Biochemist: The target is a DUF5082 domain-containing protein from Lactococcus: MEITREEYKKIIEDMLKSLQANKVDVCQKKIGIQSKIDGLLYQRNRFTQNAETIDFLDKNISFINSLDLSELEDWQKASWDENIQQVQAIKPELLDVRNDIEQKLKQHWQELKTADDILQKLDAVIDEYLVLLRK

The starting binder is a nanobody: QVQLQESGGGLVQAGGSLRLSCTYSGQTFDIFRLGWFRQAPGKERETVATIIWNTEKAQYADAVKGRFTISRDNAKDTVYLEMNSLKPEDTAVYYCASMTLDGGRLVVDNWGQGTQVTVSS

Folding the sequences together gives this model.
């Protein structure tokens, strides 16, 4: 049983269609991954400034605790204590957020590398099928 | 910039349960926390529960610990407040809010319109 030249070309063209659809799907995944990376880089920069603020506030808390606050009224002392407690509470959360961002960036950079490797393989196979069509 | 829309409020008997939803949209990259606040008549608005945007770790007011659960569904751009074992003192308008950091301090950036929760005895 033989297939015609037209039937053979149709089979190759259908395979190319499938490969090109897979390539489009991988490219769309890459765009999504890059968008997540861009968001994480923005957040890293935004919260890096806050980490420096926390280091500055740690130094200021130490300095202020060395001062004589006996001349402040009770409401001033209470307001000050509340502010210090808020700053001390946010510091470990900010460090946790920074570590979370770094971990997610590493994962997404690896996902981009994997997507690029897949695209290289898809391009190579597509080129092979295009050669078959010229024959 | 961030838009917030609450839903799910209503009337419920004491001991009952209710789930609030807050859908968020717009620019979210400055959000440090999302949360629920409430204001009873004649009282100041108070924090109920918050969730950190990146880590999804939650914090709760003492009055609601063990009864309320905050969670986030990233696929639906929604934060939830599951309220169980409701008491008449939980009666309030509940607000969704987005919070950012300004000089190391947590500040509310945007408020929702609020949803009424009424718990009858």
């Amino acid at each position: 049983m033989e297939i015609t030249r037209e039937e053979y070309k149709k089979i190759i063209e259908d395979m190319l269609k499938s490969l090109q659809a897979n390539k489009v799907d991988v490219c769309q995944k890459k765009i999504g991954i890059q968008s997540k990376i861009d968001g994480l880089l923005y957040q890293r920069n935004r919260f890096t400034q806050n980490a420096e603020t926390i280091d500055f506030l740690d130094k200021n808390i130490s300095f202020i605790n060395s001062l004589d606050l006996s001349e402040l009224e009770d409401w001033q002392k209470a307001s000050w204590d509340e502010n210090i407690q808020q700053v001390q509470a946010i510091k470990p959360e900010l460090l946790d957020v920074r570590n979370d961002i770094e971990q997610k960036l590493k994962q997404h950079w690896q996902e981009l590398k994997t997507a690029d490797d897949i695209l290289q393989k898809l391009d190579a196979v597509i080129d092979e099928y295009l050669v078959l069509l010229r024959k | 910039q961030v838009q917030l829309q609450e839903s799910g409020g209503g009337l419920v008997q004491a001991g009952g349960s209710l789930r609030l939803s807050c859908t968020y949209s717009g620019q979210t990259f400055d959000i440090f926390r999302l949360g629920w606040f409430r204001q009873a008549p004649g009282k100041e608005r108070e924090t109920v529960a918050t969730i950190i945007w990146n880590t999804e770790k939650a914090q709760y007011a003492d009055a609601v610990k063990g009864r309320f659960t905050i969670s986030r569904d990233n696929a639906k751009d929604t934060v939830y407040l599951e309220m169980n074992s409701l008491k008449p003192e939980d009666t309030a308008v509940y607000y969704c809010a987005s919070m950012t950091l300004d000089g190391g301090r947590l500040v509310v950036d945007n408020w929702g319109q609020g949803t009424q929760v009424t718990v009858s005895s």

Where do they meet?

Structural biologist: On the target's helices, where F47, I90, L94 and V97 form a hydrophobic patch, with Y42, Q43, R46, E93 and D96 offering polar contacts. Numbering runs sequentially along each chain. All the structures and outcomes here are computed predictions, not measurements.

Biochemist: The first step mutates the binder with F32->V and T100->E. F32 sits on that patch, and T100 hydrogen-bonds to target R46. Does the variant retain, exceed or fall short of the starting design's binding?

Structural biologist: It's predicted to fall far short, with no reliable pose. Valine may be too small for the patch, though either mutation could be responsible.

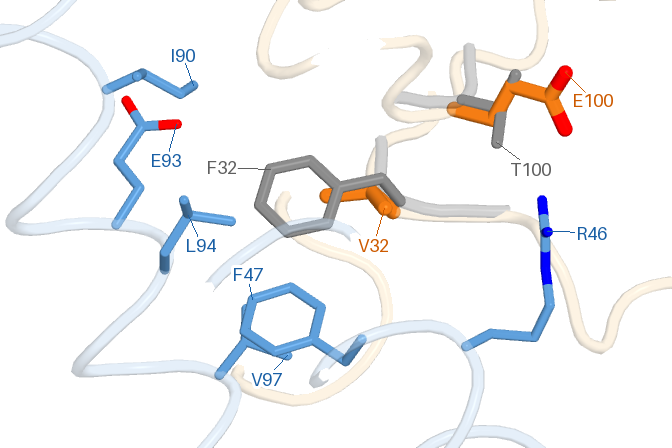
F32->V and T100->E near target R46, F47 and V97, with old side chains gray, new ones orange and target residues blue. Throughout, dashed lines are the polar contacts of just the one model drawn; the discussion ignores those that don't recur across predictions.

Biochemist: Take R33->K and W53->Y. R33 forms a salt bridge with target E93, and W53 grazes target Q43. Is binding lost?

Structural biologist: No, a gain is predicted, and this becomes the parent for further mutations. Lysine keeps the salt bridge and tyrosine still only grazes Q43, so the contacts don't explain the improvement.

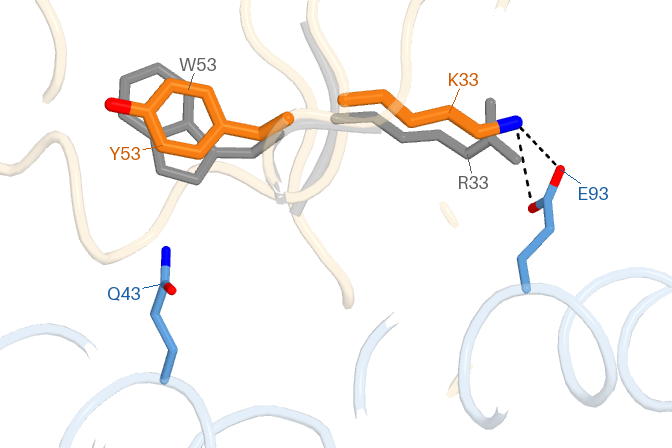
R33->K and W53->Y with target E93 and Q43.

Biochemist: D30 hydrogen-bonds to target Y42 and pairs with R46, while T55 rests on target D96, V97 and D100. Would D30->W with T55->W hurt binding?

Structural biologist: Yes, it's predicted to hurt badly, leaving no credible pose. Losing the charge opposite R46 could do that, as could crowding from two tryptophans.

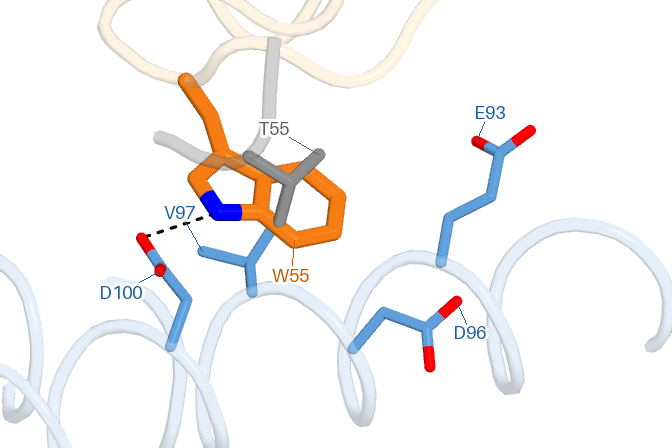
T55->W beside target D96, V97 and D100.

Biochemist: In CDR1, F29 lies against target G39 and Y42, and F32 covers the patch. How does F29->L with F32->Y compare with the parent?

Structural biologist: It exceeds it in predicted binding and becomes the new parent. L29 also reaches target Q43. Y32 keeps target F47 and trades its other packing for a hydrogen bond to E93, while binder T55 loses target D96. A hydroxyl plausibly suits the patch's acidic edge, but the credit can't be divided.

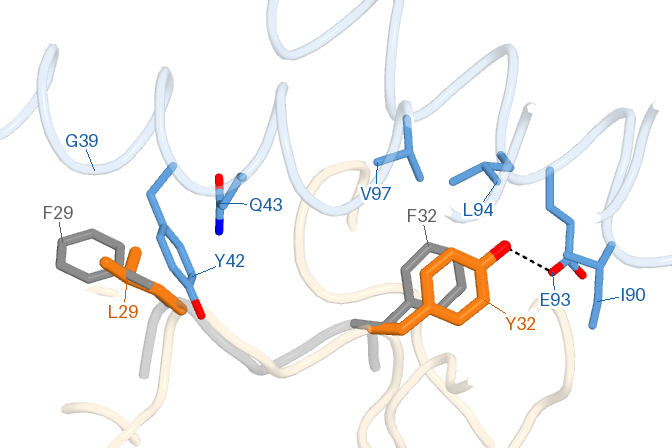
F29->L and F32->Y with target G39, Y42, Q43 and E93.

Biochemist: Y53 skims target Q43, and T100 bonds to target R46. Is binding lost with Y53->R and T100->S?

Structural biologist: Yes, predicted binding declines. R53 remains marginal, S100 makes no consistent contact, and binder L101 slips off target F47. Threonine's methyl may help orient its hydroxyl and steady CDR3.

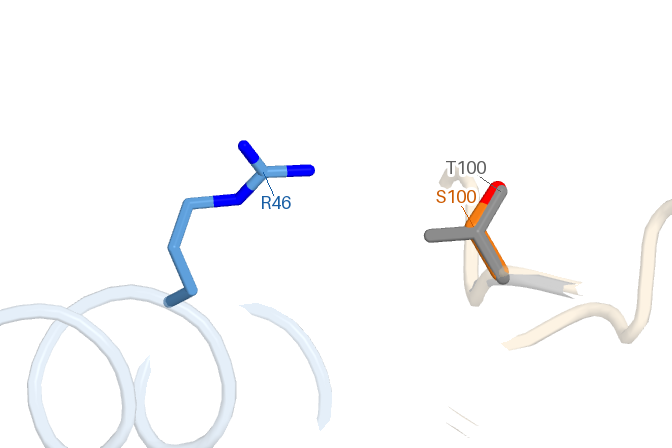
T100->S beside target R46.

Biochemist: In CDR3, L101 packs against target F47, N50, I90 and L94, its backbone bonded to R46. R105 brushes target Q86 and I90. Would L101->Y with R105->Y hurt?

Structural biologist: Yes, severely, by the prediction. The binder shifts, with Y101 on target V97 and Y105 just reaching R46. The ring probably can't fit where leucine sat.

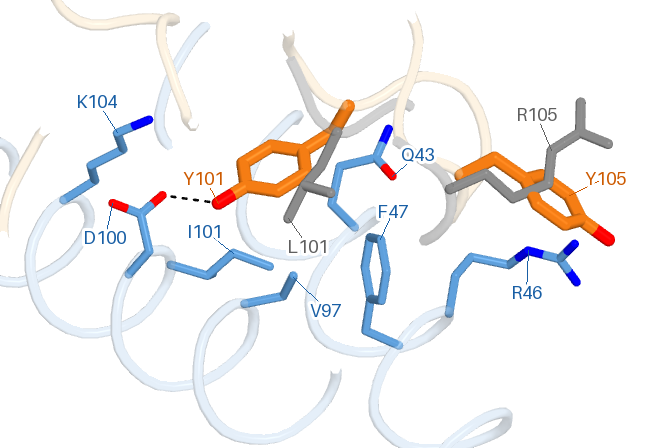
L101->Y and R105->Y, with the parent laid onto the variant's pose, near target R46, F47 and V97.

Biochemist: L29 contacts target G39, Y42 and Q43, and Y53 is near Q43. Does L29->W with Y53->N retain, exceed or fall short of the parent's binding?

Structural biologist: It's predicted to fall short. W29 keeps those partners and adds a backbone hydrogen bond to Q43, N53 stays peripheral, and CDR3 gains bonds to target N50 and Q86. Those extra contacts leave the decline unexplained.

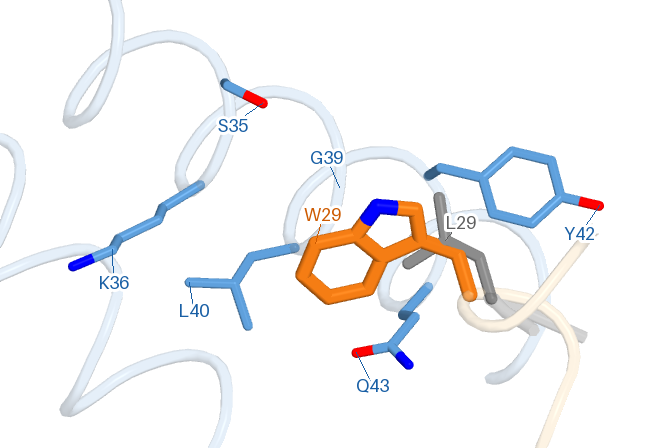
L29->W with target G39, Y42 and Q43.

Biochemist: Y32 engages target F47 and E93, and K57 forms a salt bridge with target D96. Is binding lost with Y32->N and K57->F?

Structural biologist: Yes, predicted binding drops steeply, and no dependable pose emerges. Asparagine has no ring to set against F47, and phenylalanine has no charge for D96. Either loss might suffice.

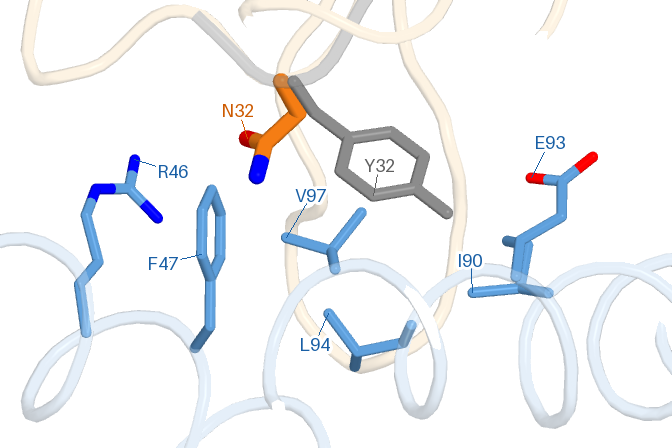
Y32->N, laid onto the parent's pose, near target F47 and E93.

Biochemist: In CDR2, N54 hydrogen-bonds to target Q43, touches V97 and makes a backbone bond with K104. T55 rests on target V97 and D100. Would N54->R with T55->F hurt?

Structural biologist: Yes, it's expected to. R54 keeps the Q43 bond, pairs with target D100 and packs against target I101, while F55 adds D96. But arginine brings positive charge close to target K104, and repulsion may outweigh the gains.

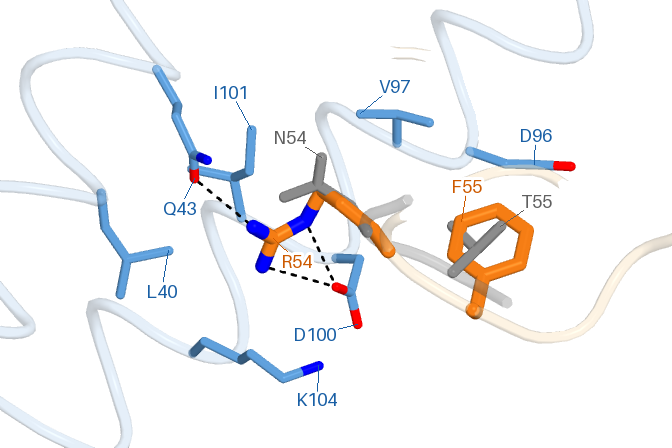
N54->R and T55->F with target Q43, D96, D100 and K104.

Biochemist: Y32 bridges target F47 and E93, and I52 leans on E93 too. Where does Y32->W with I52->F stand against the parent?

Structural biologist: Far below it in predicted binding. W32 touches F47 and V97 but loses the E93 hydrogen bond, while F52 stays against E93. Binder K33 loses its salt bridge there, although K57 gains one, and binder N54 lets go of target Q43. The larger rings seem to disrupt the polar network.

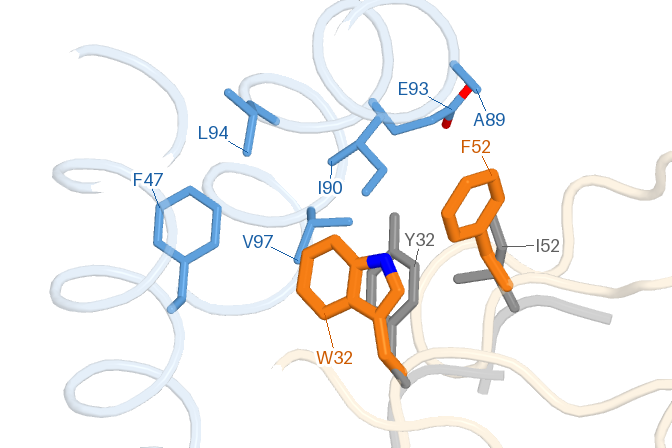
Y32->W and I52->F with target F47, E93 and V97.

Biochemist: D30 holds target Y42 and R46, and L106 makes a backbone hydrogen bond with target Q86. Is binding lost with D30->S and L106->W?

Structural biologist: Yes, the predicted loss is large, with no convincing pose. Serine is small, so bulk at 30 can't be the cause here. The missing negative charge is a likelier one, though W106 may contribute.

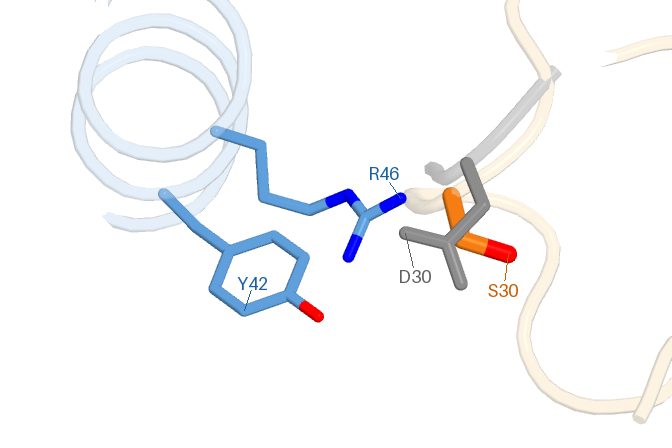
D30->S with target Y42 and R46.

Biochemist: I52 packs against target E93, and G103 lightly brushes target N50 and T53. Would I52->T with G103->P hurt?

Structural biologist: Yes, the model says so. T52 hydrogen-bonds to E93 and P103 just brushes N50, but binder L101 loses its backbone bond to target R46. Proline may restrict a loop shape that glycine allows.

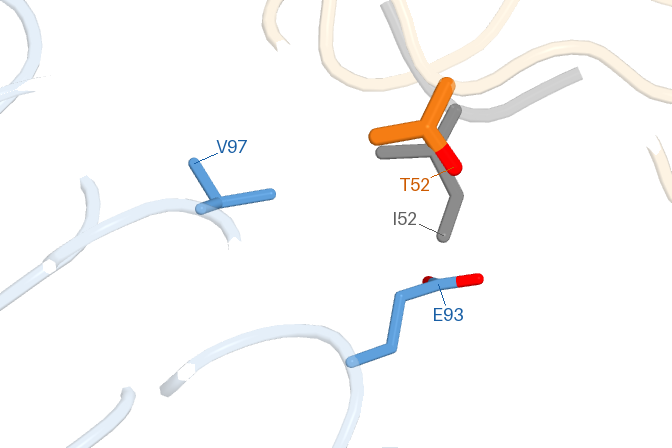
I52->T with target E93 and V97.

Biochemist: K57 pairs with target D96, and L101 nestles among target F47, N50, I90 and L94. Does K57->H with L101->M match, exceed or fall short of the parent?

Structural biologist: It falls far short in the prediction, without a trustworthy pose. Histidine is shorter and mostly neutral, so it probably can't keep the salt bridge. Methionine may also fit less snugly than branched leucine.

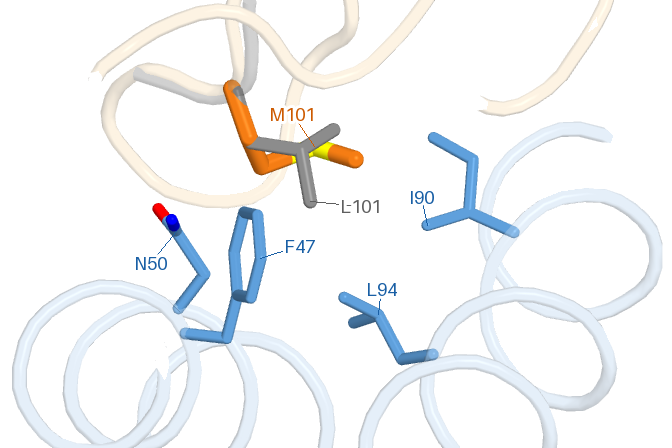
L101->M among target F47, N50, I90 and L94.

Biochemist: D30 engages target Y42 and R46, while Y53 hardly meets Q43. Is binding lost with D30->Y and Y53->D?

Structural biologist: Yes, predicted binding declines sharply, and the pose is unresolved. Tryptophan, serine and tyrosine at 30 all accompany this result. That points to the aspartate's pairing with R46, although it is never replaced alone.

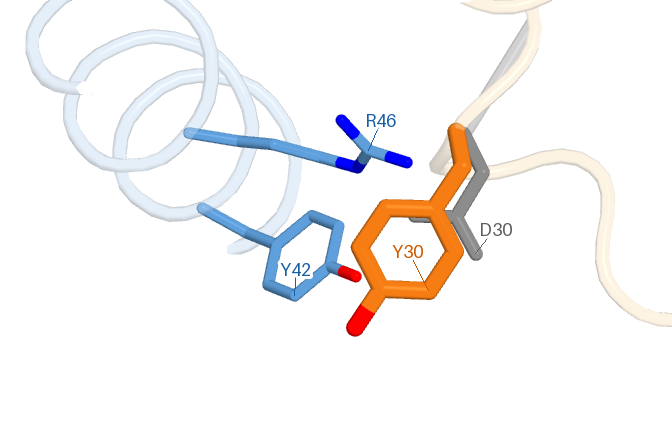
D30->Y, laid onto the parent's pose, with target Y42 and R46.

Biochemist: L29 lies on target G39, Y42 and Q43, and I31 grazes target F47. Would L29->M with I31->L hurt?

Structural biologist: Yes, weaker binding is predicted. M29 misses Q43, L31 still only grazes F47, and binder T100 loses its bond to target R46. Even conservative swaps may unsettle neighboring contacts.

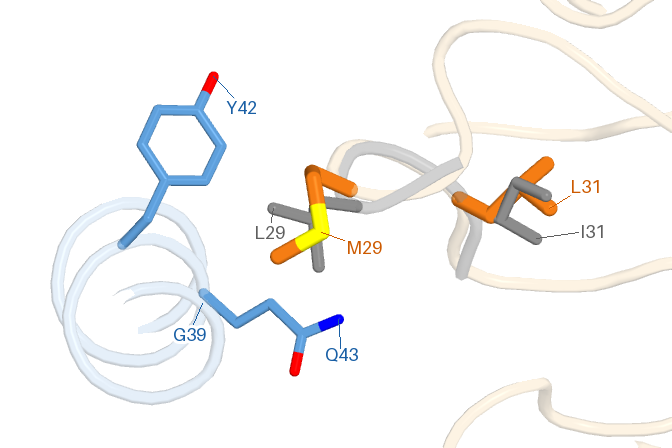
L29->M and I31->L near target G39, Y42 and Q43.

Biochemist: Which design comes out best?

Structural biologist: The one carrying R33->K, W53->Y, F29->L and F32->Y: QVQLQESGGGLVQAGGSLRLSCTYSGQTLDIYKLGWFRQAPGKERETVATIIYNTEKAQYADAVKGRFTISRDNAKDTVYLEMNSLKPEDTAVYYCASMTLDGGRLVVDNWGQGTQVTVSS

Its predicted binding is far better than the starting design's, with moderate confidence in the interface.

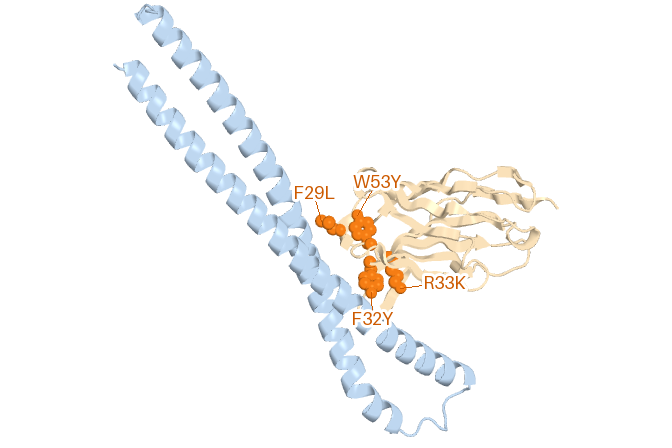
The final complex, target pale blue and binder pale orange, with side chains that differ from the start as orange spheres.

Biochemist: So what does this target want from a binder?

Structural biologist: Mutations come in pairs, so individual roles are inferred. The predictions favor tyrosine at binder position 32, between target F47 and E93, and leucine at 101 on the hydrophobic patch. They favor complementary charges around it: binder D30 for target R46, K33 for E93 and K57 for D96. Binder L29 suits the surface by target Y42, N54 bonds to Q43, and T100 gives R46 another partner.

They disfavor removing those charges, shrinking position 32, adding bulk at 32, 52 or 101 beyond tyrosine, isoleucine and leucine respectively, stiffening CDR3 with proline, and placing positive charge near target K104. Extra contacts alone don't guarantee better predicted binding.